# Designing a minibinder for ribosomal protein eS24

Our target is eS24, a protein of the small ribosomal subunit, from unclassified Theionarchaea. The site spans several strands, nearby loops and a short helix.

The target sequence, possibly one domain of the protein: MTTQDRNLFKPNLQTERMEIQIIEEKDNPLLERKEIQLRVIQDAGSPKISDLRKKIAAQLSLDENLFVVQRVYAEYGMNESRCVLKIYNTEERLKAVEAVHVLRKNGLVEVSDESS

Our 74-residue starting binder: DFMSEEEFLRRARAIGASPENIAFARKLYSNVEIVRRQMETAGGYDRKYLQDTLNDLKHMIRNLFRKIKRENGQ

Co-folded model of the target and the binder:
């Protein structure tokens, strides 16, 4: 067994300490998306959306171009937060539905979107 | 402030919208009507969820019109 296999198992320290639990899951066929309420548990501060996205992609086996995370807020103290995960079938559909500021926070747009 | 389906289609066709975009617009407006009908019988919690869905559908319609303008040199 090579060290390469062991390195592939090792997540970065921030995502390893983060725990994600699904609270509620709904399909929205009229928008062709899945909507998931998540509870996020970590030892320090509010989670960064970039770290959340990495953990979500790994845990749920999702392409980062097919989902957005939003409405991240602390629910009880500093070690538990909630957020909404919205998953689309295509990048085109995601960009059609989501507002530019949501796309920007998720790192899914270029520097600016002046045409709107 | 929200454009009616009739006005959307009239303006989109005048701009030169593709048949695919016209069909998609008609589907979106149909979904708006489905949500509105569901809201007629929905109570509190479900009505709020339907209102959020309706708002996102309206945003999607606005984005589609912008896409149509971009594709046709506007």
């Amino acid at each position: 067994m090579t060290t390469q296999d062991r390195n592939l198992f090792k997540p970065n320290l921030q995502t390893e300490r983060m725990e994600i639990q699904i609270i509620e899951e709904k399909d929205n066929p009229l928008l062709e998306r899945k909507e998931i309420q998540l509870r996020v548990i970590q030892d320090a501060g509010s989670p960064k959306i970039s770290d959340l996205r990495k953990k979500i992609a790994a845990q749920l086996s999702l392409d980062e171009n097919l989902f957005v995370v939003q409405r991240v807020y602390a629910e009880y103290g500093m070690n538990e937060s909630r957020c909404v995960l919205k998953i689309y079938n295509t990048e085109e559909r995601l960009k059609a539905v989501e507002a530019v500021h949501v796309l920007r926070k998720n790192g899914l747009v270029e520097v600016s979107d002046e045409s709107s | 402030d929200f454009m009616s389906e009739e006005e959307f289609l009239r303006r989109a066709r005048a701009i030169g919208a593709s048949p695919e975009n016209i069909a998609f617009a008609r589907k979106l407006y149909s979904n708006v009507e489905i949500v509105r009908r569901q809201m007629e019988t929905a109570g509190g919690y479900d009505r709020k969820y339907l209102q959020d869905t309706l708002n996102d559908l309206k945003h999607m319609i606005r984005n589609l019109f912008r896409k149509i303008k971009r594709e046709n040199g506007q």

Every structure and every change in binding we discuss is a computed prediction, with no measurement behind it. We compare each mutant with the parent sequence, meaning the best design so far.

## 1. D56E

We begin in binder helix 3, lengthening D56, which touches target L31 and V97 and pairs with R33. The ranking hardly moves. E56 keeps those partners and reaches target K86, but approaches the negative E98, so attraction and repulsion may cancel.

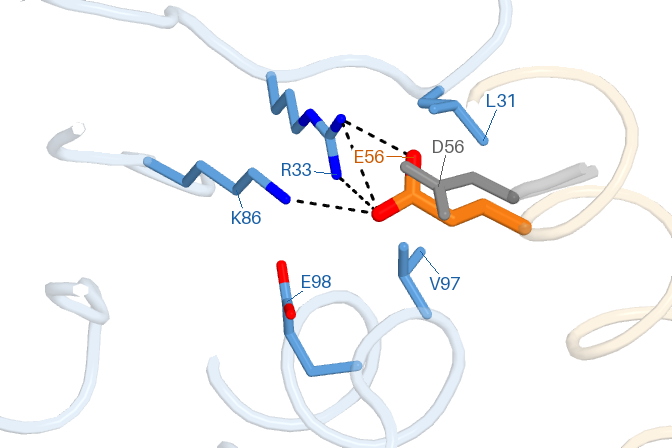
D56E, with the old side chain gray, the new one orange, and target L31, R33, K86, V97 and E98 blue. In every panel, a dashed line is a polar contact in that particular model; a bond that most other predictions lack is treated as absent in the text.

## 2. Y49F

On the same helix, Y49 rests against target K26 and E35 and hydrogen-bonds to N28 and E35. Removing its hydroxyl is predicted to be roughly neutral. F49 lies against all these residues, and new salt bridges elsewhere may offset the lost hydrogen bonds.

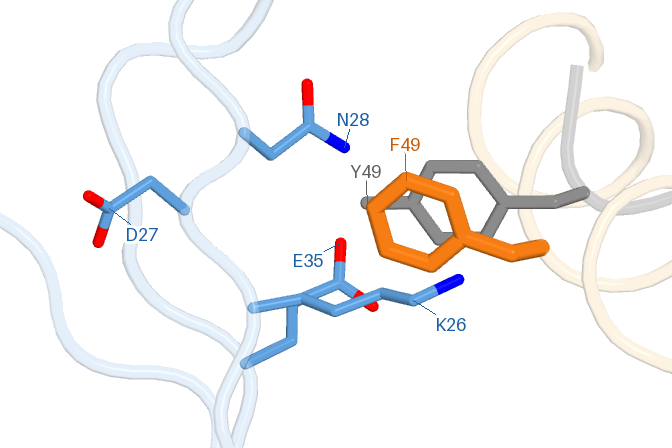
Y49F beside target K26, N28 and E35.

## 3. N31P

In binder helix 2, proline replaces N31, which touches target L30 and hydrogen-bonds to its backbone. This mutant ranks far worse. No reliable pose emerges; proline cannot donate that hydrogen bond and probably distorts the helix.

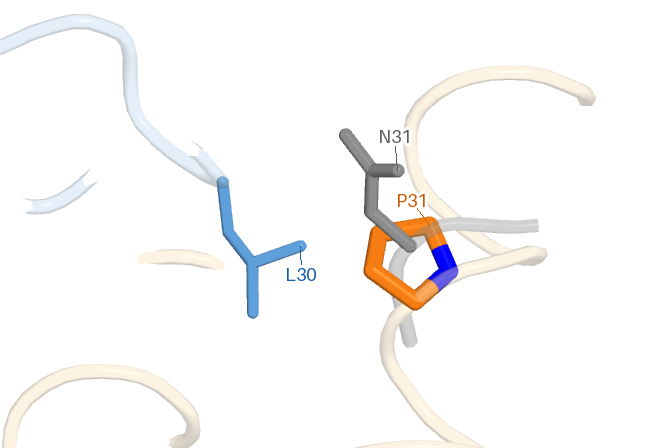
N31P near target L30.

## 4. D56L

What if binder D56, lying against target L31 and V97 and paired with R33, becomes leucine? The predicted effect is negative. The binder's placement turns uncertain, but comparison with glutamate suggests that the negative charge matters.

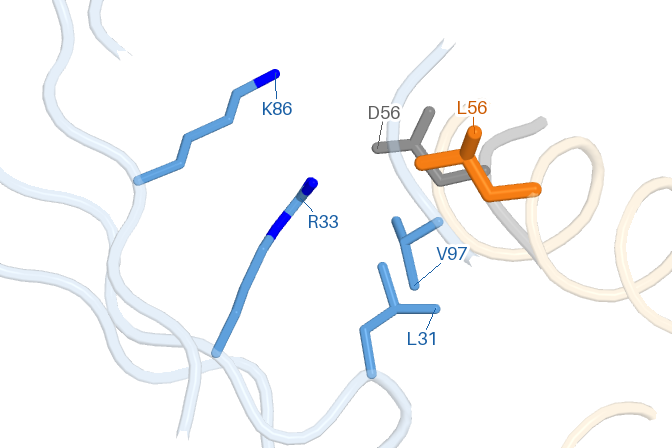
D56L among target L31, R33, K86 and V97.

## 5. Y49D

Now aspartate replaces binder Y49, the ring contacting target K26, N28 and E35. Performance in silico is about the same. D49 forms a salt bridge with target K26, perhaps compensating for the missing ring.

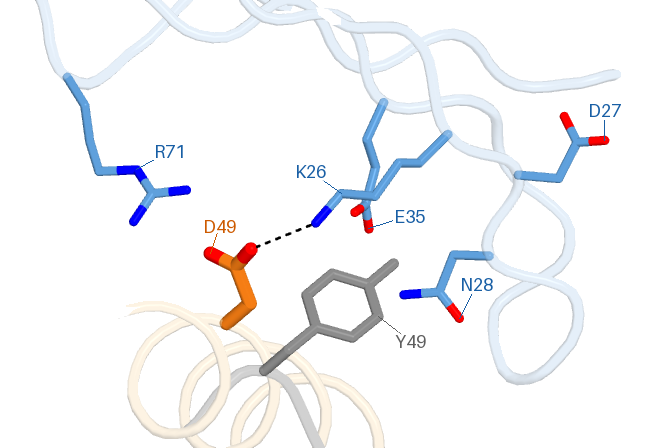
Y49D with target K26, N28, E35 and R71.

## 6. Y49R

Arginine brings the opposite charge to Y49's spot beside target K26, N28 and E35. Again, the ranking is essentially unchanged. R49 pairs with target E35 while sitting against the positive K26. This mixed-charge patch seems to accommodate either sign.

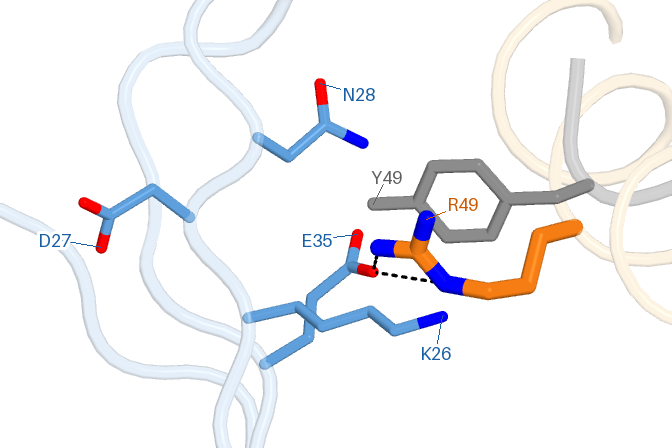
Y49R facing target K26, N28 and E35.

## 7. T53A

Binder T53, in helix 3, hydrogen-bonds to target N28 and nestles against loop residues L30 and L31. Trimming it to alanine is predicted to destabilize the complex greatly. We have no dependable pose, though losing the hydrogen bond is a plausible cause.

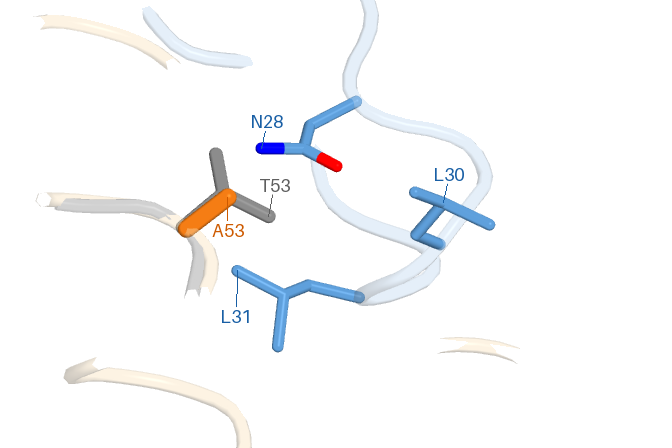
T53A overlaid on the parent sequence's pose, with target N28, L30 and L31.

## 8. Q38I

Here isoleucine replaces Q38, a binder helix 2 residue that only grazes target L30. The mutant underperforms in silico. It cannot be placed with confidence, and such a faint original contact doesn't explain why.

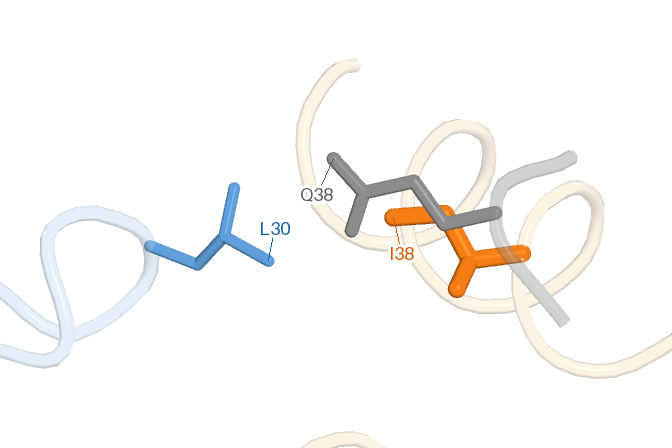
Q38I beside target L30.

## 9. T53D

We return to binder T53, against target N28, L30 and L31, and substitute aspartate. It ranks about level with the parent sequence. D53 keeps the hydrogen bond to target N28 and pairs with R33, though near the negative E35. Set beside alanine, this suggests that the hydrogen bond matters.

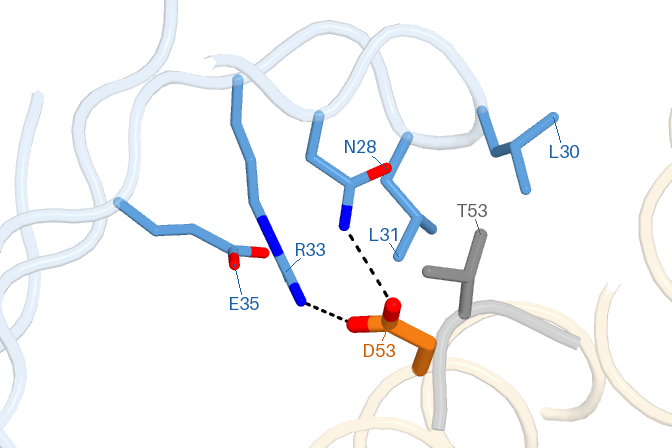
T53D among target N28, L30, L31, R33 and E35.

## 10. L57F

L57, in binder helix 3, leans on target L31. Enlarging it to phenylalanine has a negative predicted effect. The ring reaches target L30 too, but binder N31 loses its hold on L30, and binder K27 its salt bridge to target E32. The bulk may wedge helix 2 away.

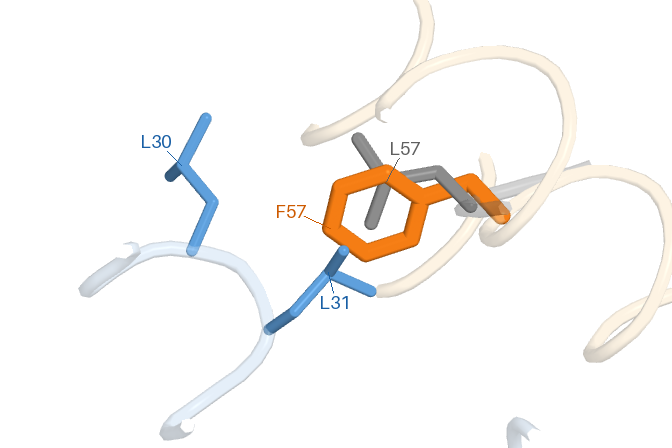
L57F with target L30 and L31.

## 11. N31S

Serine shortens binder N31, the hydrogen-bond partner of target L30's backbone. We see no clear predicted change. S31 touches L30 without that bond, which suggests that proline's problem lies more in helix geometry.

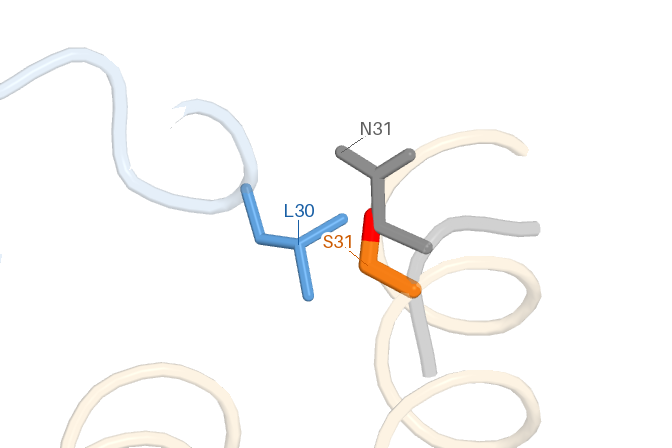
N31S next to target L30.

## 12. M60A

Binder M60 extends from helix 3 onto R93, A96 and V97 of the target's helix. Cut back to alanine, it ranks better, and this mutant becomes the parent sequence.

A60 touches only target V97, while binder F24 gains target A96 and binder D56 pairs with target K86. A smaller side chain may let the surfaces settle together. Some contacts disappear too, including binder Y49's hydrogen bond to target E35.

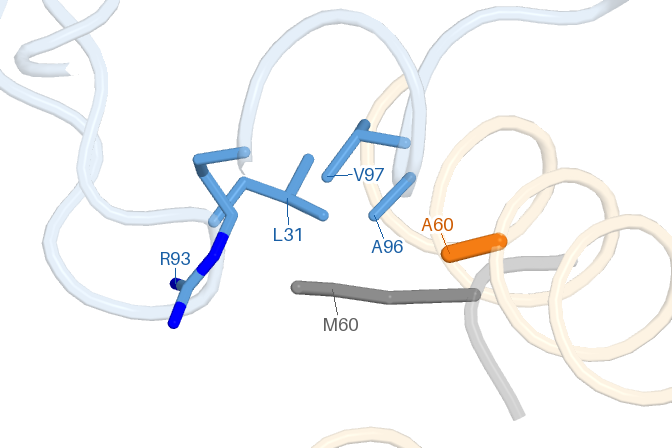
M60A facing target L31, R93, A96 and V97.

## 13. I34M

With A60 in place, methionine replaces I34, which meets target L30 from binder helix 2. The edit is predicted to destabilize the complex. M34 still meets L30, so the contacts offer no explanation; perhaps the stiffer, branched isoleucine fits more snugly.

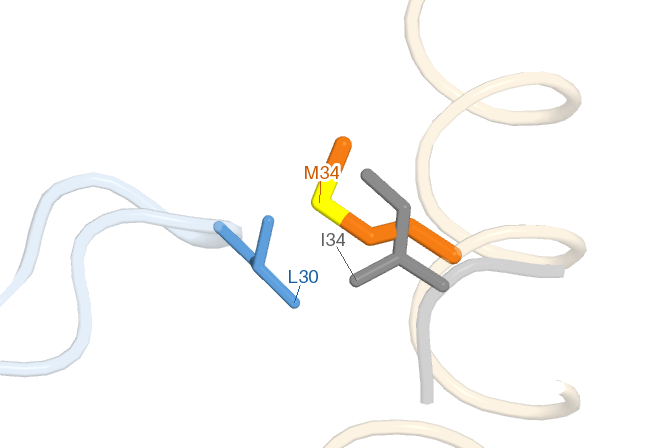
I34M alongside target L30.

## 14. K67I

Binder K67, in helix 3, initially pairs with target E92 but only brushes it in the current parent sequence. Isoleucine here ranks worse. I67 does reach target A96, yet a hydrophobic group may be poorly suited to this charged edge.

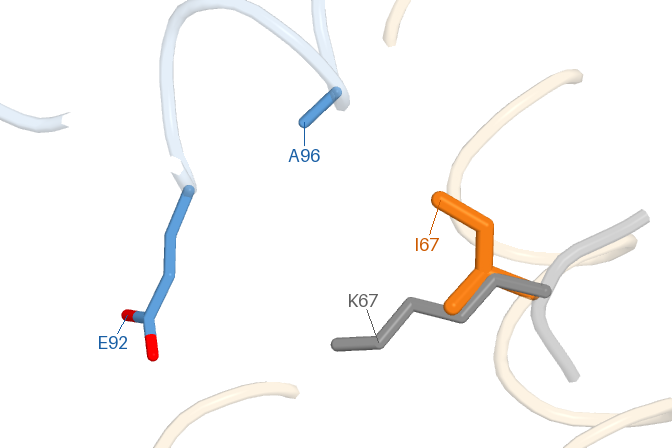
K67I near target E92 and A96.

## 15. N63D

Aspartate replaces N63 of binder helix 3, which hydrogen-bonds to the target backbone at A96 and E98. The predicted effect is strongly negative. D63 merely skims target E98, A99 and V100. The likely reason is that asparagine's amide can donate hydrogen bonds to backbone carbonyls, whereas aspartate cannot and adds negative charge near E98.

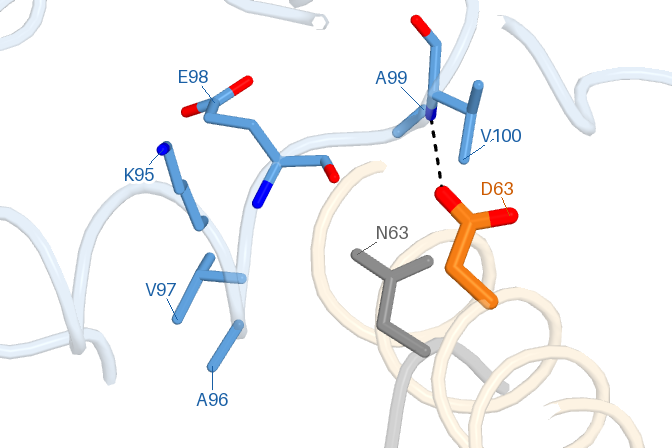
N63D along the target stretch from K95 to V100.

## 16. Y49F

Phenylalanine comes up again at binder Y49, which now makes only glancing contact with target K26. This time it outperforms the parent sequence in silico, and we carry it forward.

F49 sits against target K26, N28 and E35. Why the different result? After M60A, tyrosine no longer hydrogen-bonds to the target, so dropping the hydroxyl probably costs little and lets the ring pack closer.

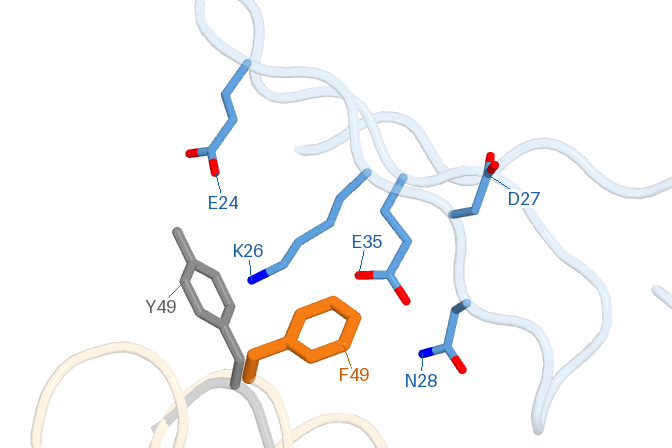
Y49F with target E24, K26, N28 and E35.

## 17. H59R

H59, in binder helix 3, rests on target A99. Changing it to arginine is predicted to stabilize the complex, so the edit joins the parent sequence. R59 keeps A99 and hydrogen-bonds to the backbone of target V97, while binder V35 gains target L30. Arginine's longer reach probably makes that backbone bond possible.

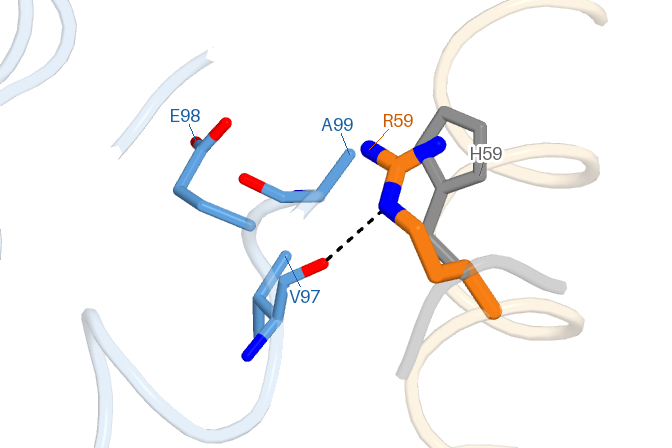
H59R beside target V97, E98 and A99.

## 18. K27E

Binder K27, in helix 2, pairs with target E32 but lies near the positive R93. Reversing its charge with glutamate leaves the ranking much as it is. E27 pairs with target R93 and lies near E32, apparently an even trade. We keep lysine.

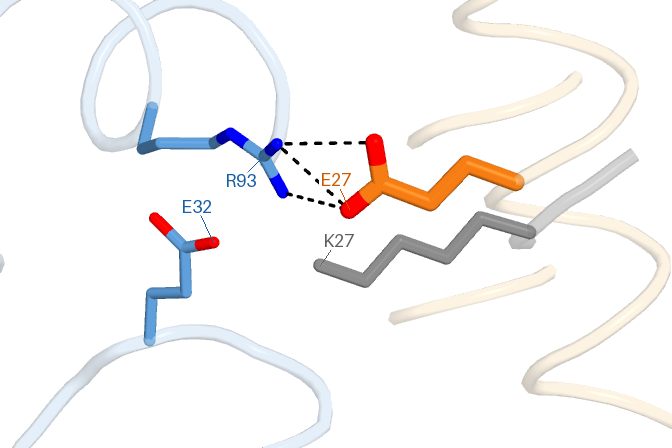
K27E with target E32 and R93.

## 19. D1Q

Glutamine replaces D1, in the binder's N-terminal loop, where it has no lasting contact with the target. The predicted effect is negligible. Q1 finds no regular partner either, which probably explains the result, and the parent sequence stands.

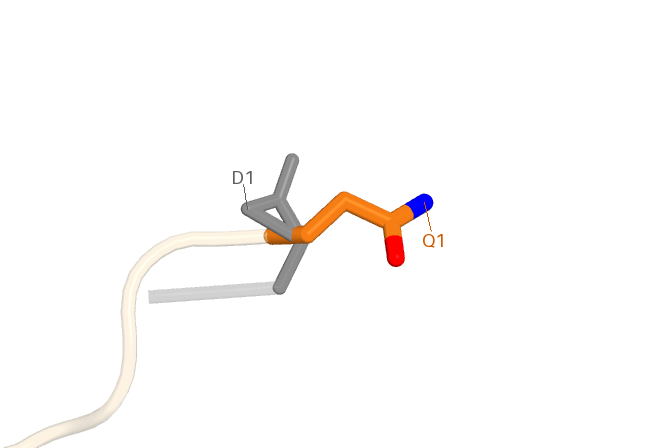
D1Q, with no target residue close enough to draw.

## What the predictions favor

The best design combines M60A, Y49F and H59R. It ranks far better than the start, and its interface is predicted with confidence.

Its sequence: DFMSEEEFLRRARAIGASPENIAFARKLYSNVEIVRRQMETAGGYDRKFLQDTLNDLKRAIRNLFRKIKRENGQ

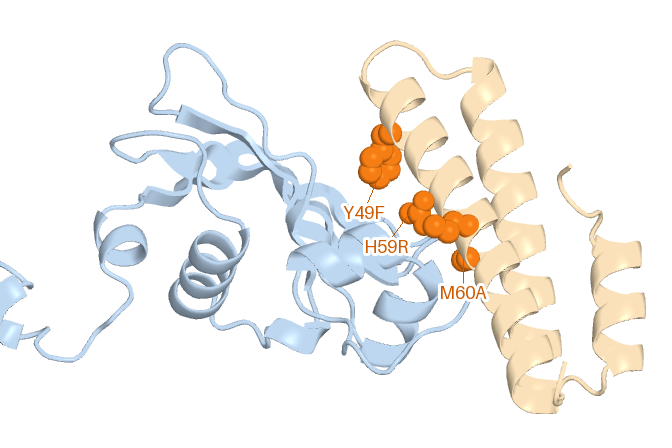
The final complex, with the target pale blue, the binder pale orange and side chains that differ from the start as orange spheres.

So what does this target want? The predictions favor aliphatic side chains around the target's L30 and L31 loop, supplied by binder I34, V35 and L57. Facing the target's helix, they favor a small alanine at binder position 60, with F24 packing alongside. Once that alanine is present, phenylalanine suits position 49.

Polar groups on binder helix 3 carry much of the remaining interface. The models favor a hydrogen-bonding side chain at 53 for target N28, an acid at 56 for target R33 and K86, and donors to the target backbone, arginine at 59 and asparagine at 63. Binder positions 27 and 49 face mixed charges and tolerate either sign in the designs where they are tried.

The predictions argue most strongly against proline at binder position 31, alanine at 53 and aspartate at 63. They also disfavor methionine at 34, an aromatic ring at 57, and the hydrophobic replacements tried at 38, 56 and 67.